Q: The target is an FAD-binding FR-type domain-containing protein from the unclassified Microgenomates group, and the binder is a 71-residue minibinder.
Target sequence: MLGTVESNALVGEKFRWLKLNPEKEFIFQPGQYLLIKINEGKENSYSICSLPGDEPIEAIIDVDPAKQPLPFGEGTRYINDLKPGDQIEFSGPFGKFTLQNDDTDYKVFVATGSGISSILPLAQKALEDSASIVILFWGLRLRENIFLQDKLEWLKERYLNFHFEIVLSQPDREWDVLSGHVTENVKNWLESKDADSMTEVSVYLCGNSQMIQDVKAVLQEVGVLPDKIYFEKYYEDF
Starting binder: GKWVEVEVNAKRRTAEVEDSEKGYLVELTYRKKSGREKVKYVRFDSKEEVNEYLKRLPAKGIVEIRVKAKN

A model of the two together, with the target as the first chain:
């Protein structure tokens, strides 16, 4: 299937926010990804960050060369060179990291970096489909990496059951109050609830493998049911 | 301002609300399989947004819809 690039803005200093108009109707679920043809015989997967039914379809893509799988720069270079009006070849949708049909009281969404591309539409769907309390944790390295704050504030103003925290691992040189990893914030939030509430929690994780490992350990420690923990590892995790 | 509850037509999923300058609150009561109820609150700036939202709501799980306008 062909698609036309509407925009490809550099955001947060190291992400591309790709907006794509497909030539044909493209039906997907929140959390799914598409495959973009980079060259003959090579395709890369990119999580869709827009909602089903919305156009253009959108993706947030990490273009930091230091974080691409080896031996790569090819996918990053391809994405960085896209301009409005360019045509791309893509296929999909793919993936099983989708919103699950459970009636838990709390839905916890955890992303690091470009993991927000799948986590954001999952959280939005949960807000539309349920009365759950929804909380989103987004781990980033630097303040300059933040770019979705207006969207997250809008969701908070619209849905009284929505909360979010952005956690920086390397805050400003002049500001060292906000430091650490999303894992500690997730733990503290869960521990503020009654212990009996842990069977009413479902959790969605997307990002680097260390975050996924660390958060899963906290979830098991506090008593979140293993079959209510859902995750998708990014490429670096093989 | 004070929130005033207005009538919701359950069959058509519409609220007959007067214009409000200060906004609207949609209150949705969901019933869980356990029988416990949970309430969701969604804010809108216009009655048109409220009525479009009500039309798109899934039928499953919602046992009560209330719309309040702020005066």
């Amino acid at each position: 299937m062909l698609g036309t690039v509407e925009s490809n803005a550099l955001v947060g200093e190291k992400f591309r926010w790709l907006k794509l108009n497909p030539e044909k109707e493209f039906i997907f679920q929140p959390g799914q990804y598409l495959l973009i043809k980079i060259n003959e015989g090579k395709e890369n997967s990119y999580s869709i960050c827009s909602l089903p039914g919305d156009e253009p379809i959108e993706a947030i893509i990490d273009v930091d060369p230091a974080k691409q799988p080896l031996p790569f720069g090819e996918g990053t270079r391809y994405i960085n060179d896209l301009k409005p009006g360019d045509q791309i070849e893509f296929s999909g949708p793919f993936g099983k990291f989708t919103l699950q049909n459970d009636d838990t009281d709390y839905k916890v969404f955890v992303a690091t970096g470009s993991g927000i591309s799948s986590i954001l539409p999952l959280a939005q769907k949960a807000l539309e489909d349920s009365a759950s309390i929804v909380i989103l944790f987004w781990g980033l390295r630097l303040r300059e990496n933040i770019f979705l704050q207006d969207k997250l504030e809008w969701l908070k103003e619209r849905y009284l059951n929505f909360h979010f925290e952005i956690v920086l691992s390397q805050p400003d040189r002049e500001w060292d109050v906000l430091s650490g990893h999303v894992t500690e914030n997730v733990k503290n939030w869960l521990e503020s609830k009654d212990a009996d509430s842990m069977t009413e929690v479902s959790v969605y994780l997307c990002g680097n493998s260390q975050m996924i490992q660390d958060v899963k350990a906290v979830l098991q420690e506090v008593g979140v049911l293993p079959d209510k923990i859902y995750f998708e590892k990014y490429y670096e995790d093989f | 301002g004070k929130w005033v509850e207005v009538e919701v037509n359950a069959k058509r999923r519409t609220a007959e609300v007067e214009d409000s300058e200060k906004g609207y609150l949609v209150e949705l009561t969901y019933r869980k399989k356990s029988g416990r109820e949970k309430v969701k609150y969604v804010r809108f700036d216009s009655k048109e947004e409220v009525n479009e939202y009500l039309k798109r709501l899934p039928a499953k799980g919602i046992v009560e819809i209330r719309v309040k306008a702020k005066n």
What is this protein, and where does the binder sit?

A: Domains of this type typically hold the flavin cofactor FAD. The binder faces a patch built from loop residues N101 to D105 and S130 to S132, helix residues L127 to D129, E157, R158 and E200, strand residue I133, and the loop Y159 to N161. It is rich in acids, with R158 as a basic spot and A131 and L160 as greasy ones. Everything here, structures and outcomes alike, is computed, not measured.

Q: The first design changes Y30F on strand 1, V42I on strand 2 and K60V in a loop. Y30 packs against the target's S130 and A131, V42 lies against its R158 and Y159, and K60 only grazes N101. What happens?

A: The design is far less likely to bind, by the model, so the parent sequence stays. The complex can't be placed reliably, which leaves no new contacts to read. Y30F removes a polar hydroxyl, which may matter beside S130, but the three changes can't be separated.

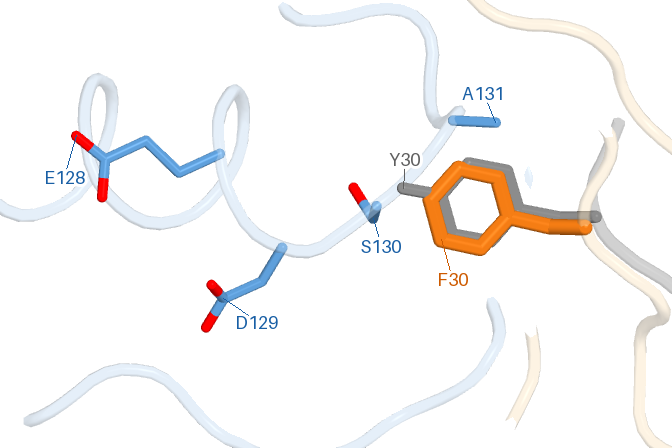
Close-up of Y30F, old side chain gray and new one orange, with the target's E128, D129, S130 and A131 in blue. Here and below, any dashes link polar atoms that lie close in one sampled model; the description keeps to bonds found in a majority of the models.

Q: Next come T14V and N71Q, both in loops away from the target, and K38Q on strand 2. K38 packs against the target's D105. Does the trio help?

A: Yes: by the model it is more likely to bind, and all three changes enter the parent sequence. Q38's side chain now hydrogen-bonds to the backbone of the target's D105 and A131, and it packs on A131. K32 pairs with D103 instead of E200. An uncharged amide suits exposed backbone, a plausible reason for the gain, though no design tests K38Q alone.

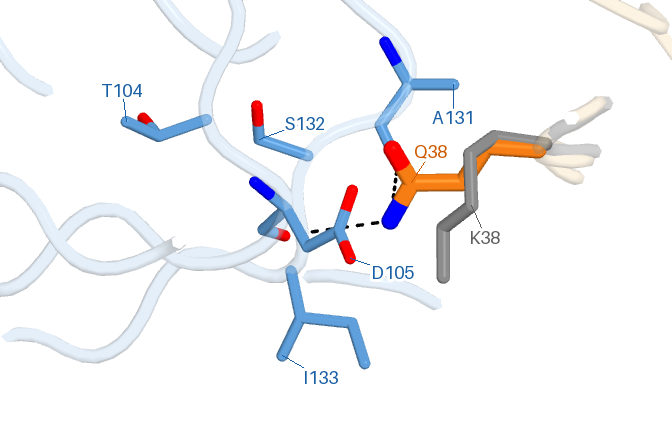
Close-up of K38Q with the target's T104, D105, A131, S132 and I133.

Q: Now Y30R on strand 1, K33H in the neighboring loop and R43H on strand 2. Y30 covers S130 and A131, K33 sits on D103 and bonds to it through its own backbone, and R43 makes backbone hydrogen bonds to R158. How does this fare?

A: It is predicted far less likely to bind, and the parent sequence is kept. No dependable interface remains to compare. Y30R swaps an aromatic ring for a charged, flexible chain, which probably suits the small surface of S130 and A131 less well. The shares of the other two changes are unknown.

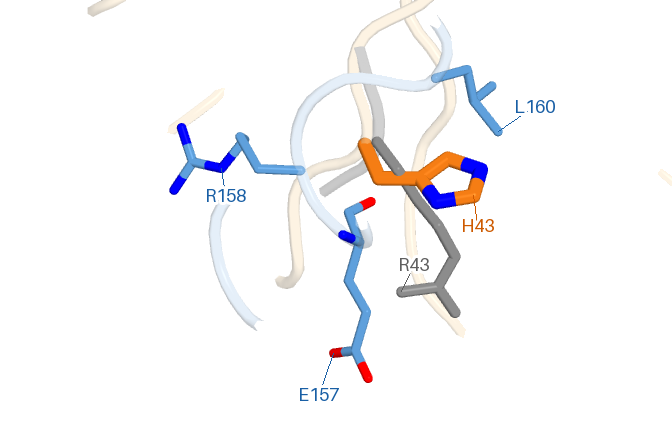
Close-up of R43H with the target's E157, R158 and L160.

Q: Three changes on strand 2 follow: V39T, K40H and R43F. V39 brushes A131. K40's side chain hydrogen-bonds to the backbone of L127, E128 and S130 and packs on S130, A131 and N161. R43 bonds to R158 through its backbone. What does the model say?

A: Binding becomes far less likely in the model's view, so nothing carries forward. The new arrangement is too uncertain to interpret. Histidine is shorter than lysine and often uncharged, so it may not reach what K40 reaches, but the other changes could share the blame.

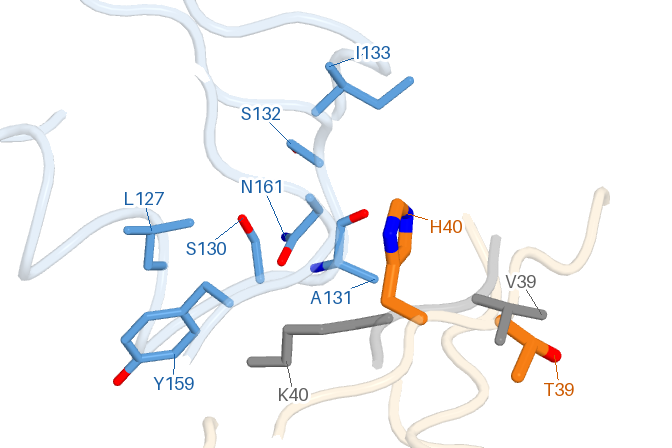
Close-up of K40H and V39T with the target's L127, S130, A131, S132, I133, Y159 and N161.

Q: Strand 2 again: Q38W, K40R and Y41K. Q38 bonds to the backbone of D105 and A131, K40 to that of L127, E128 and S130, and Y41 pairs backbone to backbone with L160 while packing on it. Better or worse?

A: Far less likely to bind, according to the model; the parent sequence stands. The predicted placement is again unreliable. Tryptophan is much bulkier than glutamine and may crowd the space beside D105 and A131, yet this design can't isolate that effect.

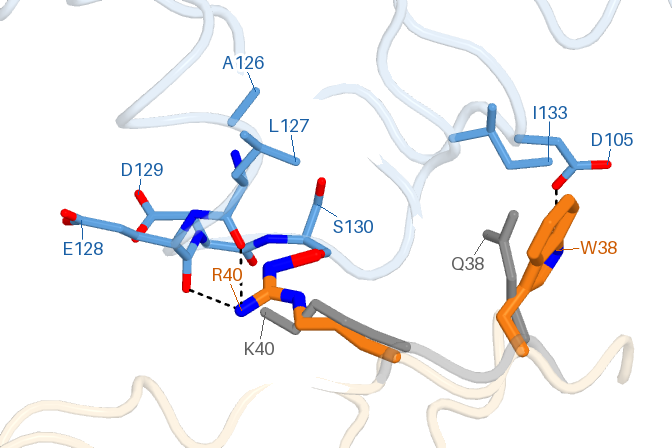
Close-up of K40R and Q38W with the target's D105, A126, L127, E128, D129, S130 and I133.

Q: What about K33L in the loop, F44Y on strand 2 and E49N on helix 1? K33 touches D103, F44 packs on R158, and E49 forms a salt bridge with R158.

A: The parent sequence stays, because this version is far less likely to bind, by the model. L33 keeps its backbone bond to D103 but loses the packing, and Y44 still covers R158. K32 gains a salt bridge with E200. N49 touches nothing; being neutral, it can't replace the charge pairing with R158, a likely part of the loss.

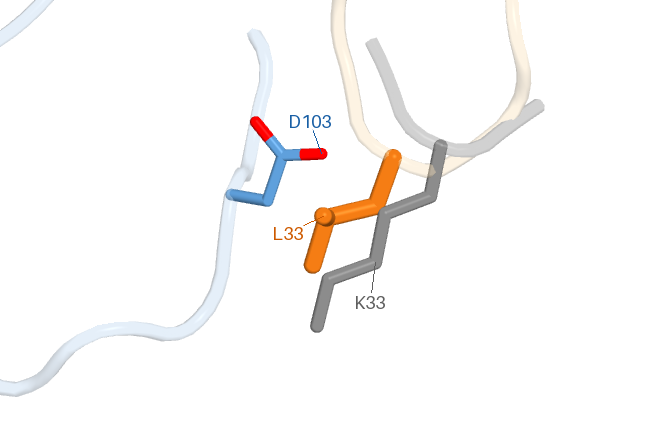
Close-up of K33L with the target's D103.

Q: A pair on strand 2: K40R and F44V. K40 reaches the backbone of L127, E128 and S130, and F44 rests on R158. Can arginine, also positive, stand in for lysine?

A: Not in this pairing: the model rates it far less likely to bind, and neither change is kept. Its contacts can't be trusted. Arginine keeps the charge but has a larger, flatter end, which may fit poorly here. Valine is also smaller than phenylalanine, so either change could be responsible.

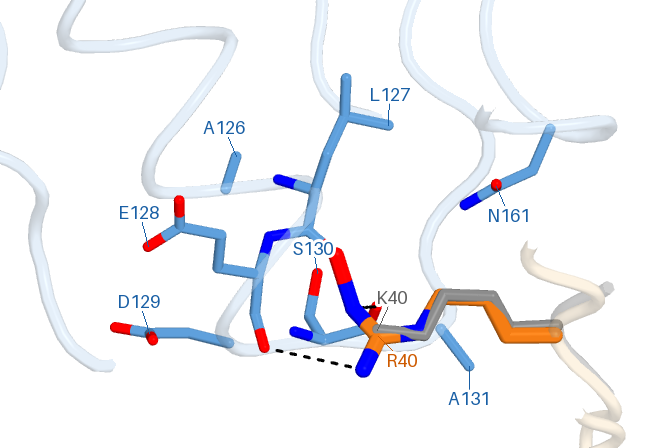
Close-up of K40R with the target's A126, L127, E128, D129, S130, A131 and N161.

Q: Now Y30F on strand 1, Q38K on strand 2 and E49A on helix 1. Y30 packs on S130 and A131, Q38 bonds to the backbone of D105 and A131, and E49 pairs with R158. The outcome?

A: Far less likely to bind, the model predicts, so the parent sequence holds. F30 still packs on S130 and A131 and adds D129, but K38 only grazes D105 and A131, and A49 reaches nothing. L25 loses L160, and K32 trades D103 for E200. Losing E49's charge beside R158 is a probable cost, with Q38's lost bonds another candidate.

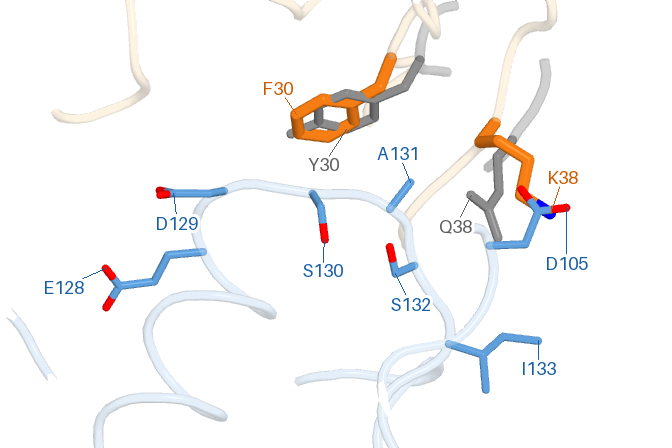
Close-up of Y30F and Q38K with the target's D105, E128, D129, S130, A131, S132 and I133.

Q: K33Y in the loop and Y41F on strand 2: K33 meets D103 and Y41 meets L160. Do two aromatic side chains serve?

A: Less likely to bind, by the model, though the drop is not among the large ones; the parent sequence remains. Both residues keep their contacts, backbone bonds included, so the contacts don't explain the loss. Removing tyrosine's hydroxyl and lysine's charge are both possible causes.

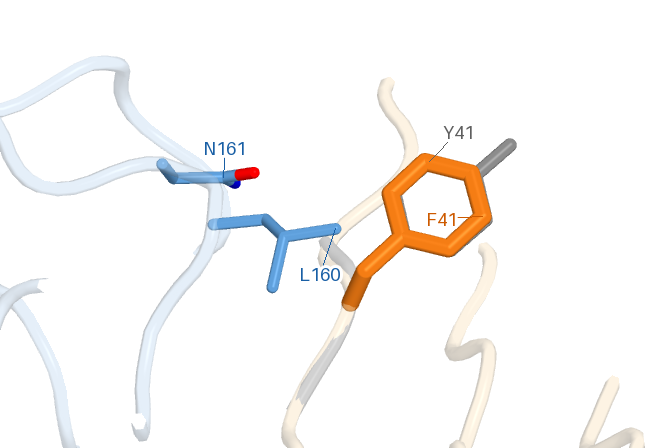
Close-up of Y41F with the target's L160 and N161.

Q: Next, L25I on strand 1 with Y41K and F44L on strand 2. L25 and Y41 both pack on L160, and F44 packs on R158. How does it do?

A: The model finds it less likely to bind, a plain rather than drastic loss, and the changes are dropped. I25 no longer touches the target, K41 keeps its contacts, and L44 only skims R158. V42 and R43 also lose contacts with R158. Leucine lacks phenylalanine's flat ring, which may weaken the cover over R158.

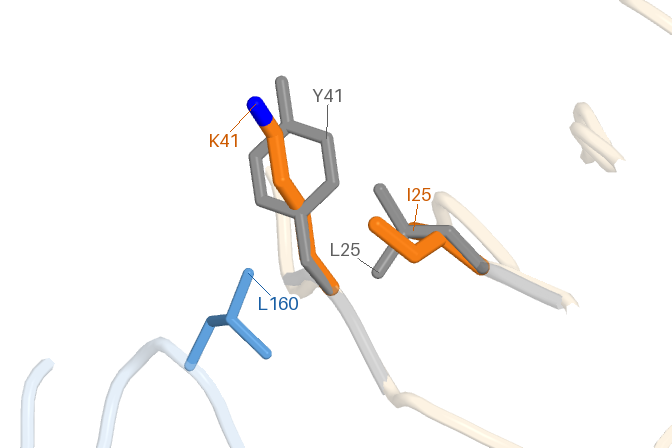
Close-up of Y41K and L25I with the target's L160.

Q: K33H, Y41K and R43T come together, in the loop and on strand 2. These positions meet D103, L160 and R158 in turn, each with a backbone hydrogen bond. Does the interface hold?

A: Largely on paper, yet binding is far less likely, by the model, so the parent sequence is unchanged. All three backbone links persist, T43's side chain adds a bond to E157's backbone, and K32 gains E200. H33 loses its packing, and L25 lets go of L160. Threonine lacks arginine's length and charge, a possible drawback near E157.

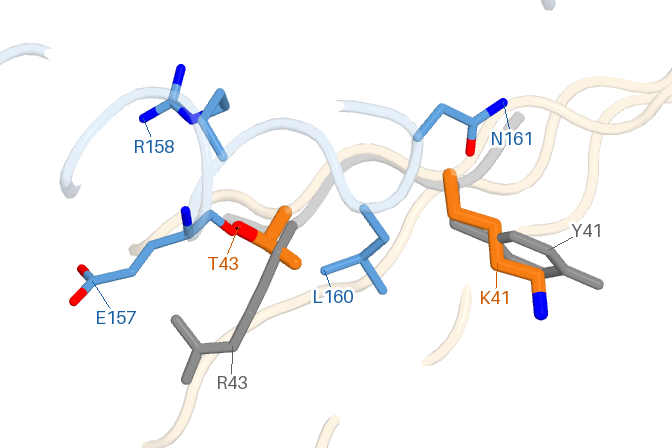
Close-up of Y41K and R43T with the target's E157, R158, L160 and N161.

Q: And K33Q, Y41E and F44R? K33 sits at D103, Y41 at L160, and F44 on the positive R158.

A: Far less likely to bind, in the model's estimate, and none is carried forward. Q33 and E41 keep their contacts, and R44 still packs on R158, but two positive charges now sit close together. That repulsion is a likely contributor. L25, K40 and V42 each lose a contact as well.

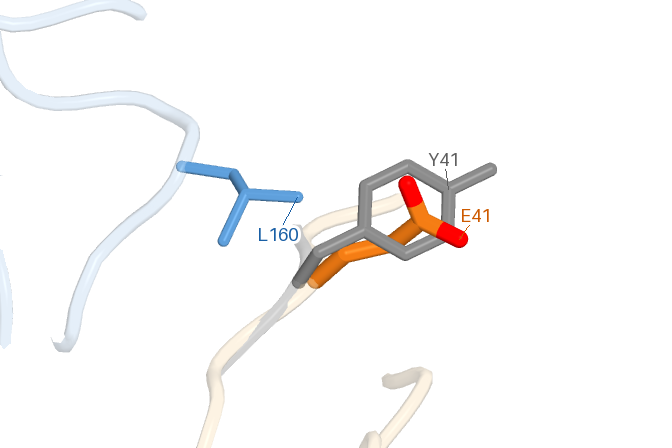
Close-up of Y41E with the target's L160.

Q: Strand 2 takes R36Q, K40R and F44W. R36 forms salt bridges with D105 and E200, K40 grips the backbone of L127, E128 and S130, and F44 covers R158. What follows?

A: The prediction is far less likely to bind, so the parent sequence survives. The model gives no trustworthy placement. Neutral glutamine can't form R36's salt bridges with the two acids, a sensible partial explanation, but K40R and F44W arrive with it.

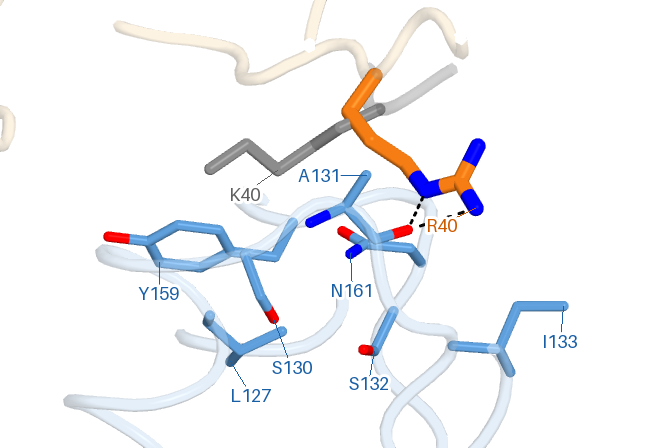
Close-up of K40R with the target's L127, S130, A131, S132, I133, Y159 and N161.

Q: Two loop changes far from the target: R12K and K70L. Neither old residue touches it. Can they matter?

A: They can: the model makes this design more likely to bind, and both join the parent sequence. K12 and L70 touch nothing on the target either, and K32 even loses its salt bridge with D103. The contacts don't explain the gain; an effect within the binder itself is possible but unseen.

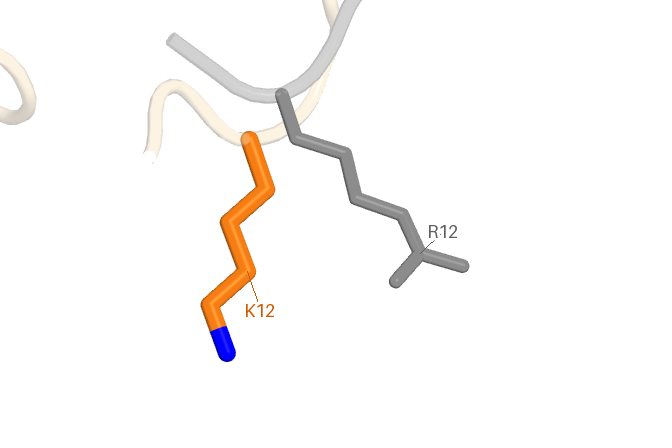
Close-up of R12K, with no target residue close enough to be drawn.

Q: L25A on strand 1 and F44P on strand 2 are next. L25 packs on L160, F44 on R158. What becomes of them?

A: Far less likely to bind, by the model, leaving the parent sequence as it is. A25 is too small to reach the target, and P44 hardly meets R158. Lost greasy and aromatic surface fits the result, and proline also tends to disrupt strands.

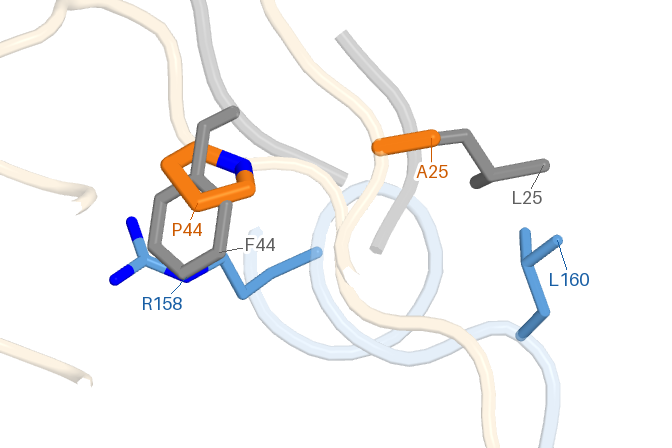
Close-up of F44P and L25A with the target's R158 and L160.

Q: K33R in the loop and R43G on strand 2: K33 meets D103, and R43 bonds to R158 through its backbone alone. Is a side chain needed at 43?

A: Perhaps, since the model calls the pair far less likely to bind, and the parent sequence stays. R33 and G43 keep all the earlier contacts, so these don't explain the fall. Glycine has no side chain and makes a strand more flexible, which may be costly.

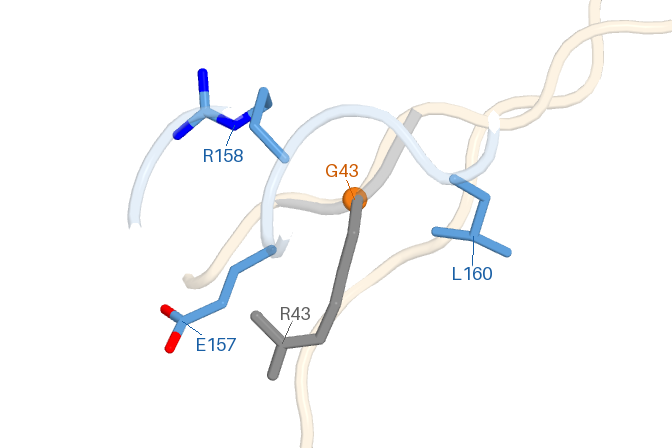
Close-up of R43G with the target's E157, R158 and L160.

Q: Now K33E in the loop, putting an acid beside D103, and Q38L on strand 2, where Q38 bonds to the backbone of D105 and A131. How badly does that hurt?

A: Hardly at all: the design is about as likely to bind as before, by the model. With no gain, the parent sequence is kept. E33 just grazes D103, as like charges might suggest, and L38 packs on D105 without hydrogen bonds. Leucine's greasy contact may partly compensate.

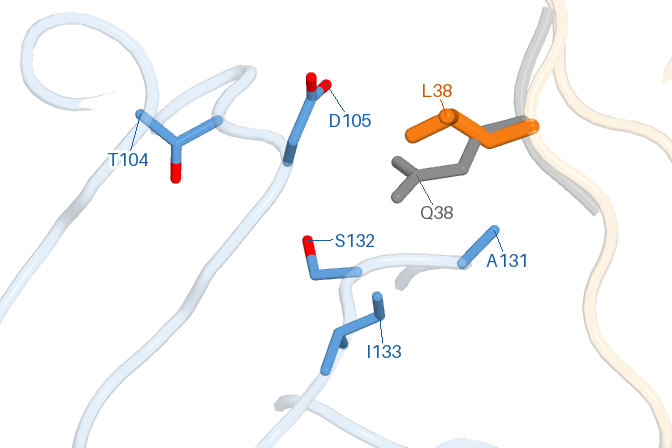
Close-up of Q38L with the target's T104, D105, A131, S132 and I133.

Q: Finally, V39L, V42I and R43I, all on strand 2. V39 brushes A131, V42 packs on R158 and Y159, and R43 makes backbone bonds to R158. Does more grease help?

A: No, it is far less likely to bind, the model says, and the parent sequence stands. L39 gains a backbone bond to N161, I42 keeps its contacts, and I43 packs on L160 but loses one backbone bond to R158. K40 shifts from S130 toward Y159, and L25 leaves L160. Isoleucine lacks arginine's charge, a possible problem near E157.

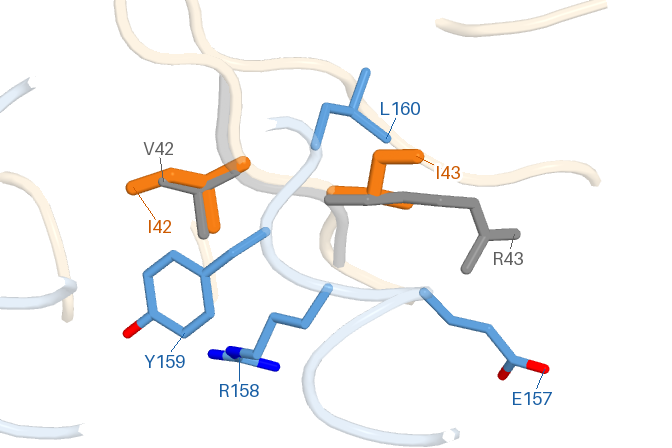
Close-up of R43I and V42I with the target's E157, R158, Y159 and L160.

Q: Which sequence is best overall?

A: The parent sequence after R12K and K70L, which also carries T14V, K38Q and N71Q. By the model it is far more likely to bind than the start, with a confidently predicted interface.
Final binder: GKWVEVEVNAKKRVAEVEDSEKGYLVELTYRKKSGREQVKYVRFDSKEEVNEYLKRLPAKGIVEIRVKALQ

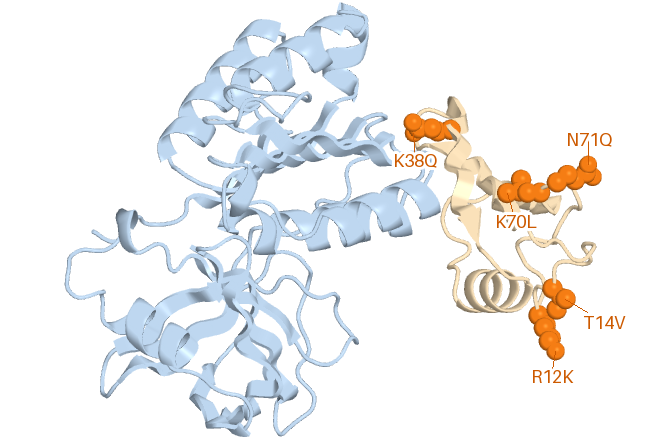
The whole final complex, target pale blue and binder pale orange, with the side chains that differ from the start as orange spheres.

Q: So what does this target want from a binder?

A: The predictions favor a positive, polar strand edge against the acids, flanked by greasy and aromatic cover. At 40, keep lysine, whose side chain reaches the backbone of L127 and S130; arginine and histidine both fare far worse, though always alongside other changes. K32 and R36 supply positive charge for D103, D105 and E200; K32 is never changed, and R36 only in company.

Keep an aromatic at 30 over S130 and A131, preferably tyrosine, and phenylalanine at 44 over R158. E49 should stay acidic to pair with R158. Leucine at 25 and tyrosine at 41 suit L160, and arginine is the safest choice at 43, where every substitute tried sits in a far weaker design. Since these changes come in groups, each preference is likely, not proven.

Position 38 is looser: glutamine arrives with a gain, and leucine holds level. Position 33 leans on its backbone, and even glutamate there is tolerated in one pairing. Avoid a positive charge at 44, small residues at 25, and loss of charge at 36 or 49. Loop positions away from the target deserve attention too, since changes there accompany both gains.